# Designing a minibinder against a phage virion morphogenesis protein

The target is a phage virion morphogenesis protein from Rhodospirillaceae, or possibly one domain of it.

Target sequence: MAGVSISLTGADLVTKGFDGLLARVGDMTPAWASVGGMLKTSVDRRFELGLDPDGNPWPPSVRALAEGHTLVERGHLRDSVTQEAQTDRVVQGSALVYARIHQLGGTVLPKTGKRLRFRLGDAWVSPTSVTLPARPYLGANAEDTAQAAEILAEWVAEGWL

Starting binder sequence: QRRSRFYFELDARDIAAEMRANGSDSRKGKLIEILAAVDEVLRNGDLDDDEIERLKARFLRLIQ

In silico complex, binder last:
Amino acid sequence: MAGVSISLTGADLVTKGFDGLLARVGDMTPAWASVGGMLKTSVDRRFELGLDPDGNPWPPSVRALAEGHTLVERGHLRDSVTQEAQTDRVVQGSALVYARIHQLGGTVLPKTGKRLRFRLGDAWVSPTSVTLPARPYLGANAEDTAQAAEILAEWVAEGWL
Amino acid sequence: QRRSRFYFELDARDIAAEMRANGSDSRKGKLIEILAAVDEVLRNGDLDDDEIERLKARFLRLIQ
């Protein structure tokens, strides 16, 4: 260990830390964009494997039993998921009408008429309600969180170099 | 007419909380907790010189 090296490193960190810290910590949008990309990869994998964030299988659906598939196909919902990186967070979501109920499950009721209207294979159906099981796709599991932490920590440390 | 937009948010506070729940006491976890503190200060308004020096000191202690 050389004293010159240690002194230079300390002085460099103070100087770069002061300027770089403010610039990198005040707006971490690029780091959050990377986190968003990682989260999208996780979501895509969940759709491919039919698993929630914790690795538990989604309930089987032959129809689909779920005829919801004719309203929102897995590929359509998957492709609708977008990310928005902000200075201090990432937001991931979907504007599809059924995005929430696929995540949380629940009962869909008609909003204005007496019956729902949707397609089931080649036929139209018009039930008074539909109950769907949860098939979660959004969320950060332990592995996602660890990767996000790595991305953010590397961003912050890079501002010291 | 009501439109639903369903979304999930993740910030440094969320990450720090999960790392604490897993029993992580790593240097990386401490960096994330500091970042979460900085984010909170910035949301509340201006970052004055005293806050900057305190944050700088916390980062310097962490990397030594």

Every structure described here is a model of the target with its binder, and every outcome is a prediction rather than a measurement.

1. What happens with leucine in place of Ala12, in the binder's first helix? Predicted affinity rises. Alanine only grazes the target's Trp32 and Asp88, while leucine reaches, still lightly, toward the hydrophobic Met28, Trp32 and Leu152. The binder's Leu35 and Val38 also settle against target Leu21. A larger nonpolar side chain probably suits these oily surroundings, and this design becomes the current lead.

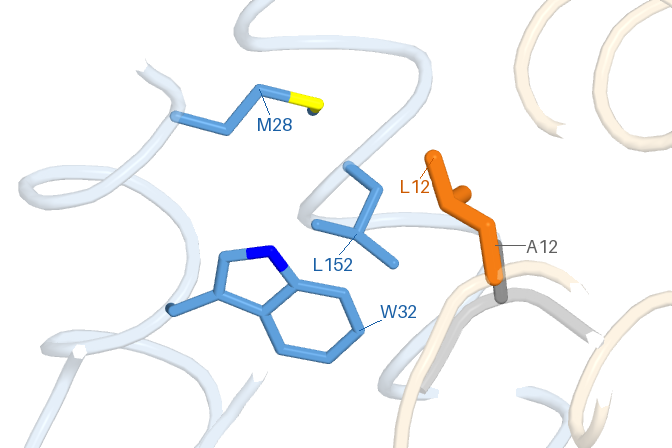
Leucine in place of Ala12 near Met28, Trp32 and Leu152, with the old side chain gray, the new one orange and target residues blue. Throughout, dashed lines are the polar contacts of just the one model drawn; the text counts only contacts that most of the models share.

2. How does the current lead respond to phenylalanine in place of Tyr7, tyrosine in place of Leu10 and alanine in place of Leu60? It ranks better, and all three changes are kept. On the binder's strand, Phe7 extends from target Val91 across Gln92, Gly93 and Ser94. Tyr10 preserves the backbone hydrogen bond to target Val90, trades Trp32 for packing on Leu39, Val90 and Gly139, and hydrogen-bonds to the Gly139 backbone. In the third helix, Ala60 touches target Val14 as leucine did. The broader strand contacts may explain the gain, but no single change can claim it.

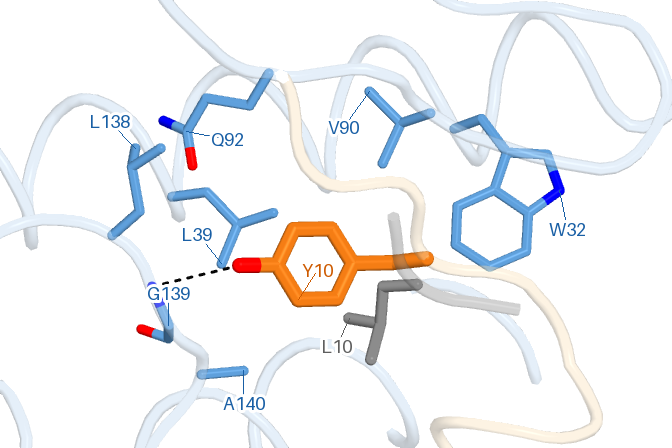
Tyrosine in place of Leu10, among target Trp32, Leu39, Val90, Gly139 and Ala140.

3. Does aspartate in place of Arg5, in the loop before the binder's strand, make a difference? The ranking is about the same, so Arg5 stays. Arginine only brushes target Ser94, and aspartate brushes Ser94 and Ala95. With so little contact, even a reversed charge appears to matter little.

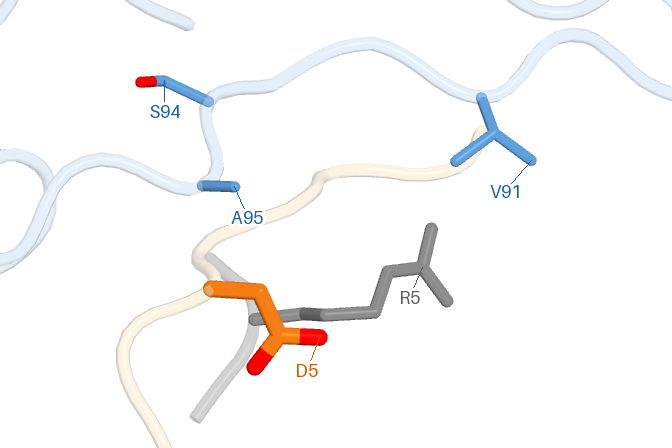
Aspartate in place of Arg5, beside target Val91, Ser94 and Ala95.

4. What about glutamate in place of Leu12, arginine in place of Asn22, valine in place of Leu35 and alanine in place of Leu42? Predicted affinity falls sharply, and none is adopted. Glu12 sets a charge against target Trp32, near the nonpolar patch that leucine reached. In the second helix, Val35 exchanges target Leu21 for Val25, and Ala42 loses its hold on Val25. Arg22 meets target Ala142 much as asparagine did. A poorly placed charge and thinner hydrophobic packing are plausible causes, though their shares are unknown.

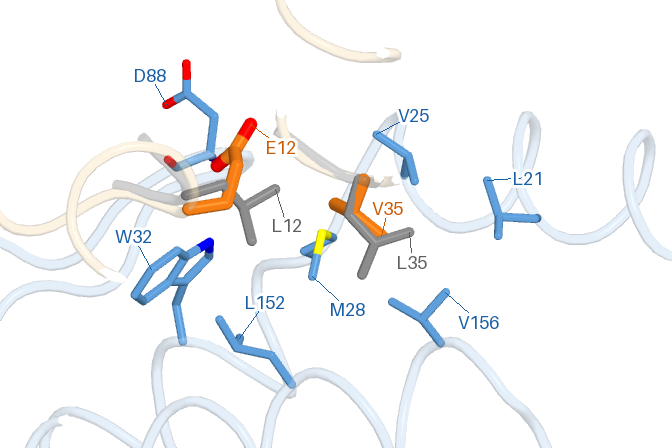
Valine in place of Leu35 and glutamate in place of Leu12, with target Leu21, Val25, Met28, Trp32, Leu152 and Val156.

5. What follows from alanine in place of Lys56, in the binder's third helix? The design ranks worse, and lysine remains. Its long side chain lies against target Val14, Thr15 and Phe18 and hydrogen-bonds to Thr15. Alanine retains Val14 and Phe18 but gives up Thr15, and elsewhere the binder's Lys28 loses its salt bridge to target Glu150. Position 56 seems to need more reach than a methyl group offers.

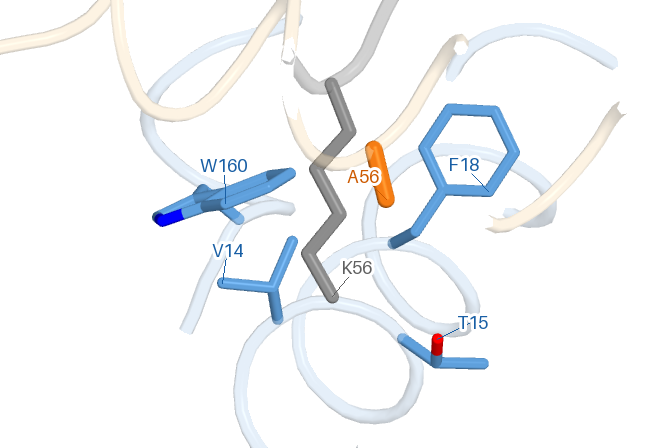
Alanine in place of Lys56 near target Val14, Thr15, Phe18 and Trp160, with the old binder laid onto the new pose.

6. Where do glutamine in place of Phe7, valine in place of Phe8 and isoleucine in place of Leu35 leave the design? Predicted affinity holds about steady, and the current lead stands. Gln7 packs only against target Val91. Val8 loses target Gly139 but keeps Leu138 and the backbone hydrogen bond to Gln92. Ile35 stays in hydrophobic company, swapping target Leu21 for Val25 and Met28. The binder's Arg5 gains hydrogen bonds to target Thr82 and Gly93, which may offset some loss, but neither aromatic ring looks essential.

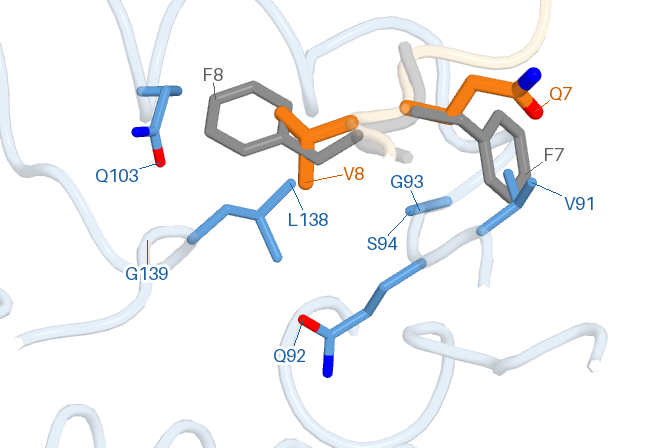
Valine in place of Phe8 and glutamine in place of Phe7, with target Val91 to Ser94, Leu138 and Gly139.

7. What is the effect of serine in place of Glu9, on the binder's strand? The ranking hardly moves, and Glu9 is retained. Glutamate forms a salt bridge with target Arg89 and rests on Val91, whereas serine only skims them. The ion pair evidently adds little, perhaps because water competes well for both charges.

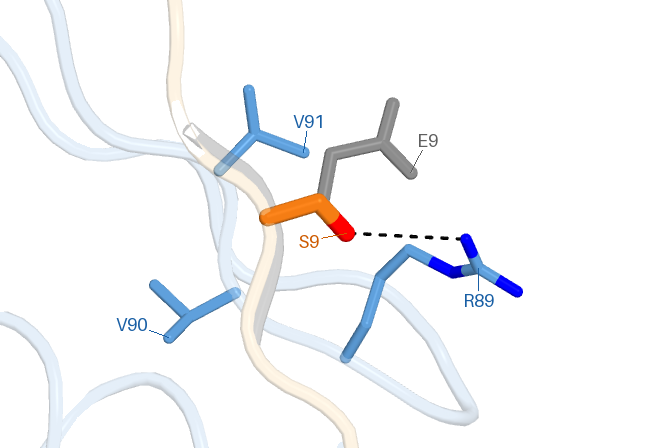
Serine in place of Glu9, next to target Arg89, Val90 and Val91.

8. How does the binder fare with leucine in place of Phe8, lysine in place of Met19, isoleucine in place of Leu31 and asparagine in place of Arg43? The set is computed to be strongly unfavorable and is dropped. Leu8 keeps the same partners as valine did in round 6, so it is a weak suspect. Ile31 holds target Ala153 and adds Trp160. Lys19 brings a charge to nonpolar target Ala149, and Asn43 gives up the salt bridge to target Asp88. These last two could be costly, although the contacts do not fully explain so large a fall.

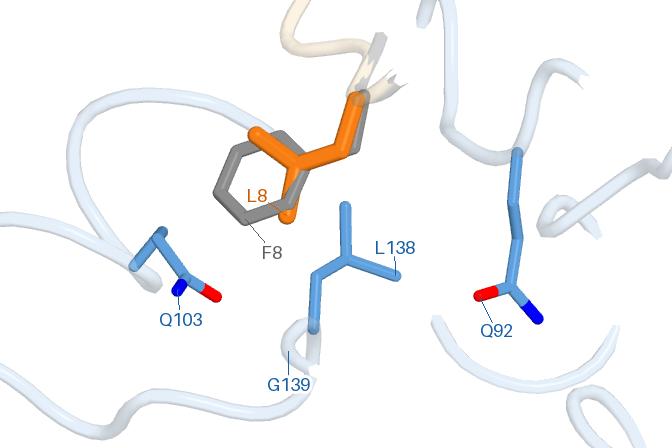
Leucine in place of Phe8, with target Gln92, Gln103, Leu138 and Gly139.

9. What comes of leucine in place of Phe7, arginine in place of Leu12 and histidine in place of Asp39? This variant ranks far worse and is set aside. It has no reliably modeled position on the target, so its new contacts cannot be read. In the current lead, Phe7 lies along the target's strand, Asp39 sits near the like-charged target Asp88, and Leu12 faces target Met28, Trp32 and Leu152. A charge at position 12 is a feature shared with round 4, which makes arginine a suspect without proving the case.

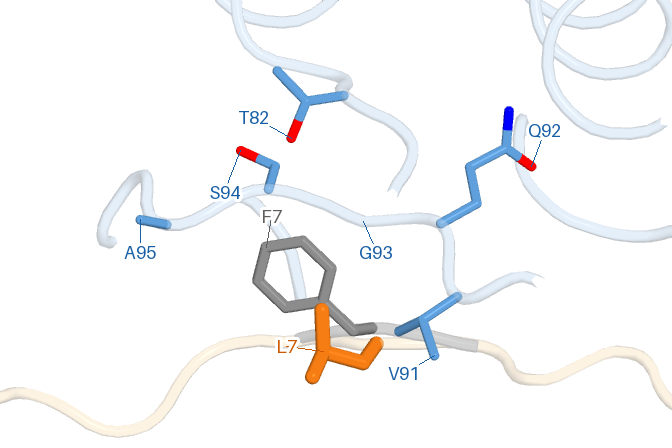
Leucine in place of Phe7, shown with target Thr82 and Val91 to Ala95.

10. What if the binder's second helix carries tyrosine in place of Ile34, proline in place of Leu35 and asparagine in place of Asp39? Predicted affinity drops steeply, leaving the current lead unchanged. Tyr34 makes firmer contact with target Leu21, and Asn39 removes the like charge beside target Asp88 while touching Val25. Pro35 keeps target Val156 and gains Val25 but loses Leu21, and the binder's Val38 slips off target Phe18 and Leu21. Proline cannot donate a backbone hydrogen bond, so a distorted helix is a reasonable guess at the cause.

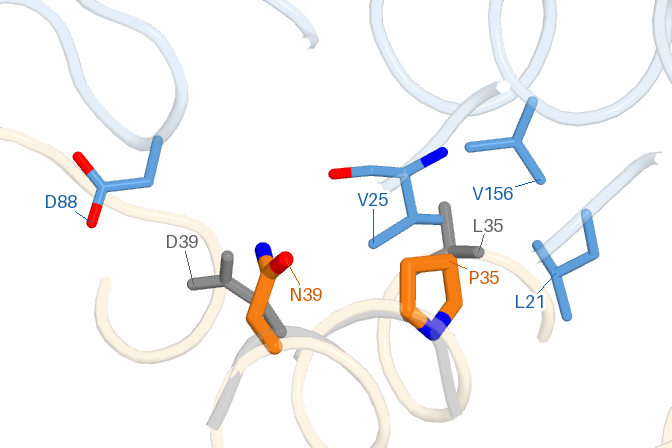
Proline in place of Leu35 and asparagine in place of Asp39, with target Leu21, Val25, Asp88 and Val156.

11. How do leucine in place of Phe7, tyrosine in place of Phe8 and glutamine in place of Leu42 compare? They rank about level with the current lead and are not carried forward. Leu7 retains only target Val91. Tyr8 keeps phenylalanine's contacts and adds a hydrogen bond to target Gln103, while Gln42 stays against target Val25 and bonds to its backbone. The new hydrogen bonds bring no net gain. Since Leu7 is tolerated here, round 9 more likely suffered from its other changes.

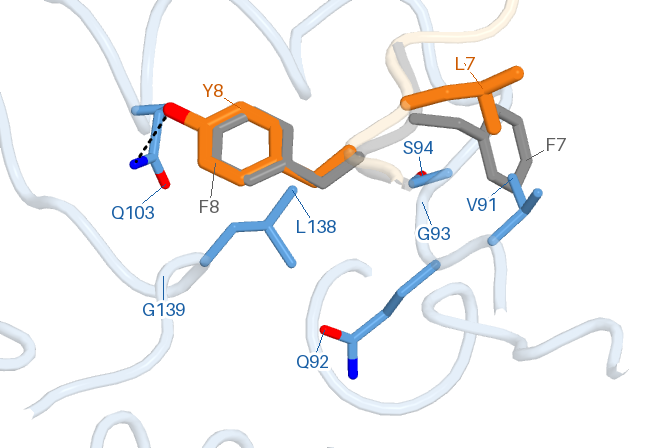
Tyrosine in place of Phe8 and leucine in place of Phe7, with target Val91 to Ser94, Gln103, Leu138 and Gly139.

12. What results from glutamine in place of Phe6, glutamine in place of Tyr10, tyrosine in place of Ile15 and tryptophan in place of Leu35? The ranking is much worse, and the set is discarded. No dependable binding arrangement emerges, so only the old contacts offer clues. Phe6 nestles among target Ala99, Arg100, Gln103, Leu104 and Leu138, and Tyr10 covers target Leu39, Val90 and Ala140. Glutamine would supply less nonpolar surface at both sites. Meanwhile, bulky rings might crowd the places where Ile15 meets target Ala149 and Leu35 meets target Leu21 and Val156.

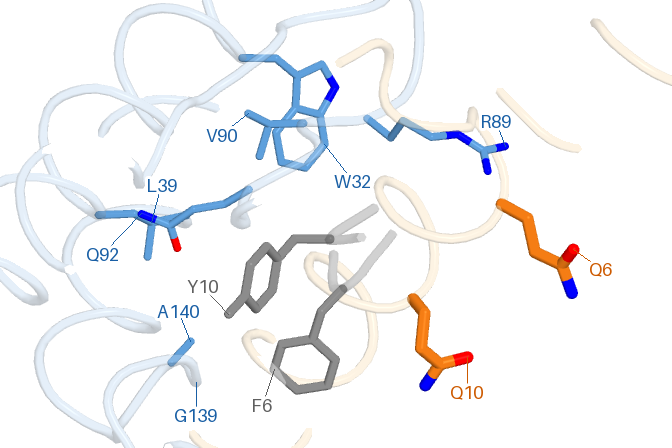
Glutamine in place of both Phe6 and Tyr10, with target Trp32, Leu39, Val90, Gln92, Gly139 and Ala140, the variant laid onto the earlier design's pose.

13. Does histidine in place of Phe7 alter the prediction? Affinity is computed to be essentially unchanged, and Phe7 stays. Histidine keeps target Val91 but loses the packing along Gln92, Gly93 and Ser94. This lone change supports the hint from glutamine and leucine that the wider contact is dispensable.

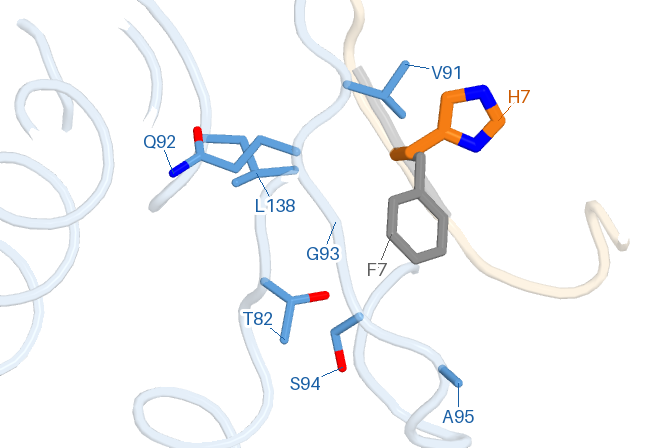
Histidine in place of Phe7, beside target Thr82, Val91 to Ala95 and Leu138.

14. What do aspartate in place of Phe6, arginine in place of Asp39 and valine in place of Leu55 do together? The design ranks worse and is not kept. Asp6 touches only target Arg100, losing the rest of phenylalanine's pocket and the backbone hydrogen bond to target Ser94. Arg39 turns a repulsion with target Asp88 into a salt bridge and bonds to the backbone of target Val25 and Gly26. Val55 meets target Phe18 as leucine did. The emptied pocket probably outweighs whatever the new polar contacts provide.

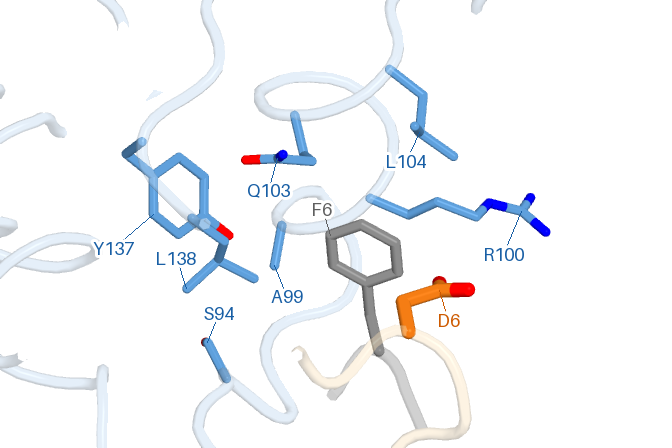
Aspartate in place of Phe6, among target Ser94, Ala99, Arg100, Gln103, Leu104 and Leu138.

15. How does the design do with lysine in place of Phe8, methionine in place of Asp11, threonine in place of Lys28 and leucine in place of Lys56? The combination is computed to be favorable and becomes the current lead. Lys8 preserves the backbone bond to target Gln92 and the packing on Leu138 and Gly139. Met11, in the loop after the strand, rests against target Arg89, which aspartate only grazed. Thr28 forgoes the salt bridge to target Glu150 but still touches it and Ala149. Leu56 leaves target Val14 and Thr15 for a hydrophobic cluster of Phe18, Leu21 and Leu22. The binder's Ser4 also gains hydrogen bonds to the backbone of target Val97 and Arg100. Leu56 offers an appealing explanation, but its contribution is not isolated.

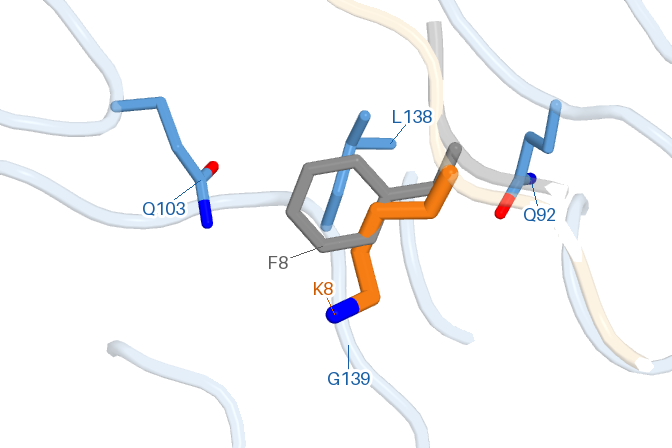
Lysine in place of Phe8, with target Gln92, Gln103, Leu138 and Gly139.

16. What happens with arginine in place of Tyr10, aspartate in place of Glu53 and lysine in place of Leu56? Predicted affinity falls a long way, and the current lead is retained. The binder shifts on the target, and Arg10 holds none of tyrosine's contacts, including the backbone bond to target Val90. Asp53 loses glutamate's packing on target Leu13 and Phe18 and its salt bridge to Lys16. Lys56 keeps only target Phe18. Earlier leads carried Lys56, so suspicion falls more on the other changes, especially a charge at the largely nonpolar site of Tyr10.

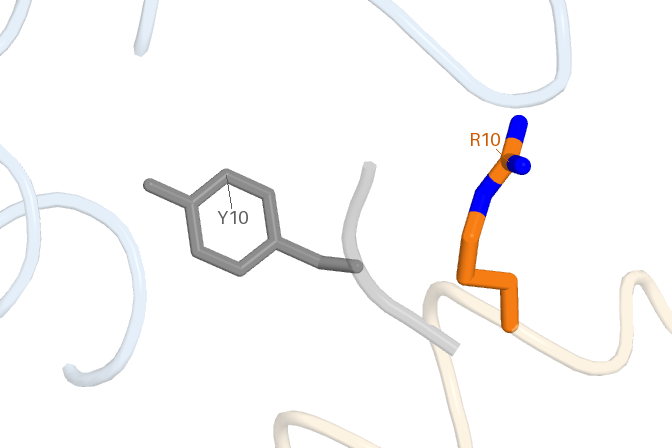
Arginine in place of Tyr10, with the old binder laid onto the new pose and no target residue close enough to be drawn.

17. What about leucine in place of Arg5, phenylalanine in place of Tyr10 and lysine in place of Met11? The ranking stays about the same, and none is adopted. Leu5 rests on target Ala95 as arginine did, and Lys11 still packs against target Arg89 despite their like charges. Phe10 loses the hydrogen bond to target Gly139 but keeps Leu39, Val90, Ala140 and the strand pairing. The binder's Ser4 also lets go of the target. The ring at position 10 seems to matter more than its hydroxyl.

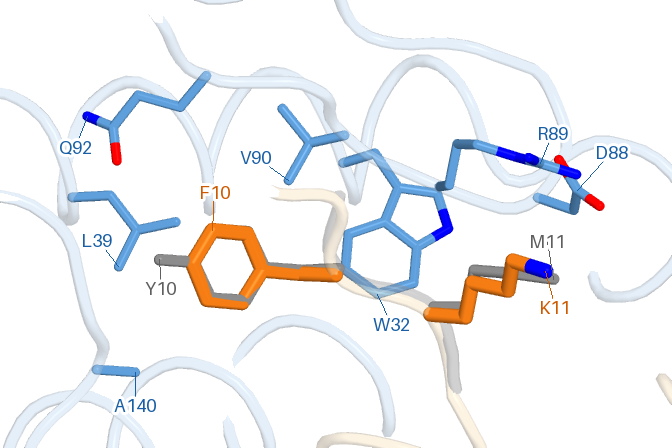
Phenylalanine in place of Tyr10 and lysine in place of Met11, with target Leu39, Asp88, Arg89, Val90 and Ala140.

The best design overall comes from round 15 and includes the changes from rounds 1 and 2. It ranks far better than the starting binder, and its interface is modeled with confidence.

Final binder sequence: QRRSRFFKEYMLRDIAAEMRANGSDSRTGKLIEILAAVDEVLRNGDLDDDEIERLLARFARLIQ

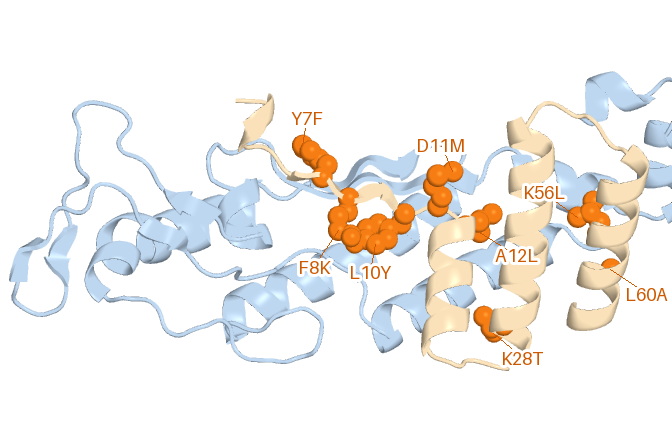
The whole final complex, with the target pale blue, the binder pale orange and side chains that differ from the start as orange spheres.

The predictions favor a binder whose strand pairs, through the backbone of positions 6, 8 and 10, with target Ser94, Gln92 and Val90. An aromatic ring suits position 6, in the pocket by target Leu104 and Leu138, and position 10, against target Leu39 and Ala140. Binder positions 5, 7, 8, 9 and 11 accept varied side chains.

On the binder's helices, the predictions favor leucine at 12, facing target Met28, Trp32 and Leu152, and leucine or isoleucine at 35, against target Val156. Position 56 does best with a sizable side chain beside target Phe18, leucine in the final design.

Alanine at 56 is unfavorable on its own. Other things to avoid are inferred from grouped changes: charges at 12, polar or charged replacements for the rings at 6 and 10, and proline or a very bulky residue at 35. Added hydrogen bonds and salt bridges do not reliably raise predicted affinity, so strand pairing and well-fitted nonpolar packing come first.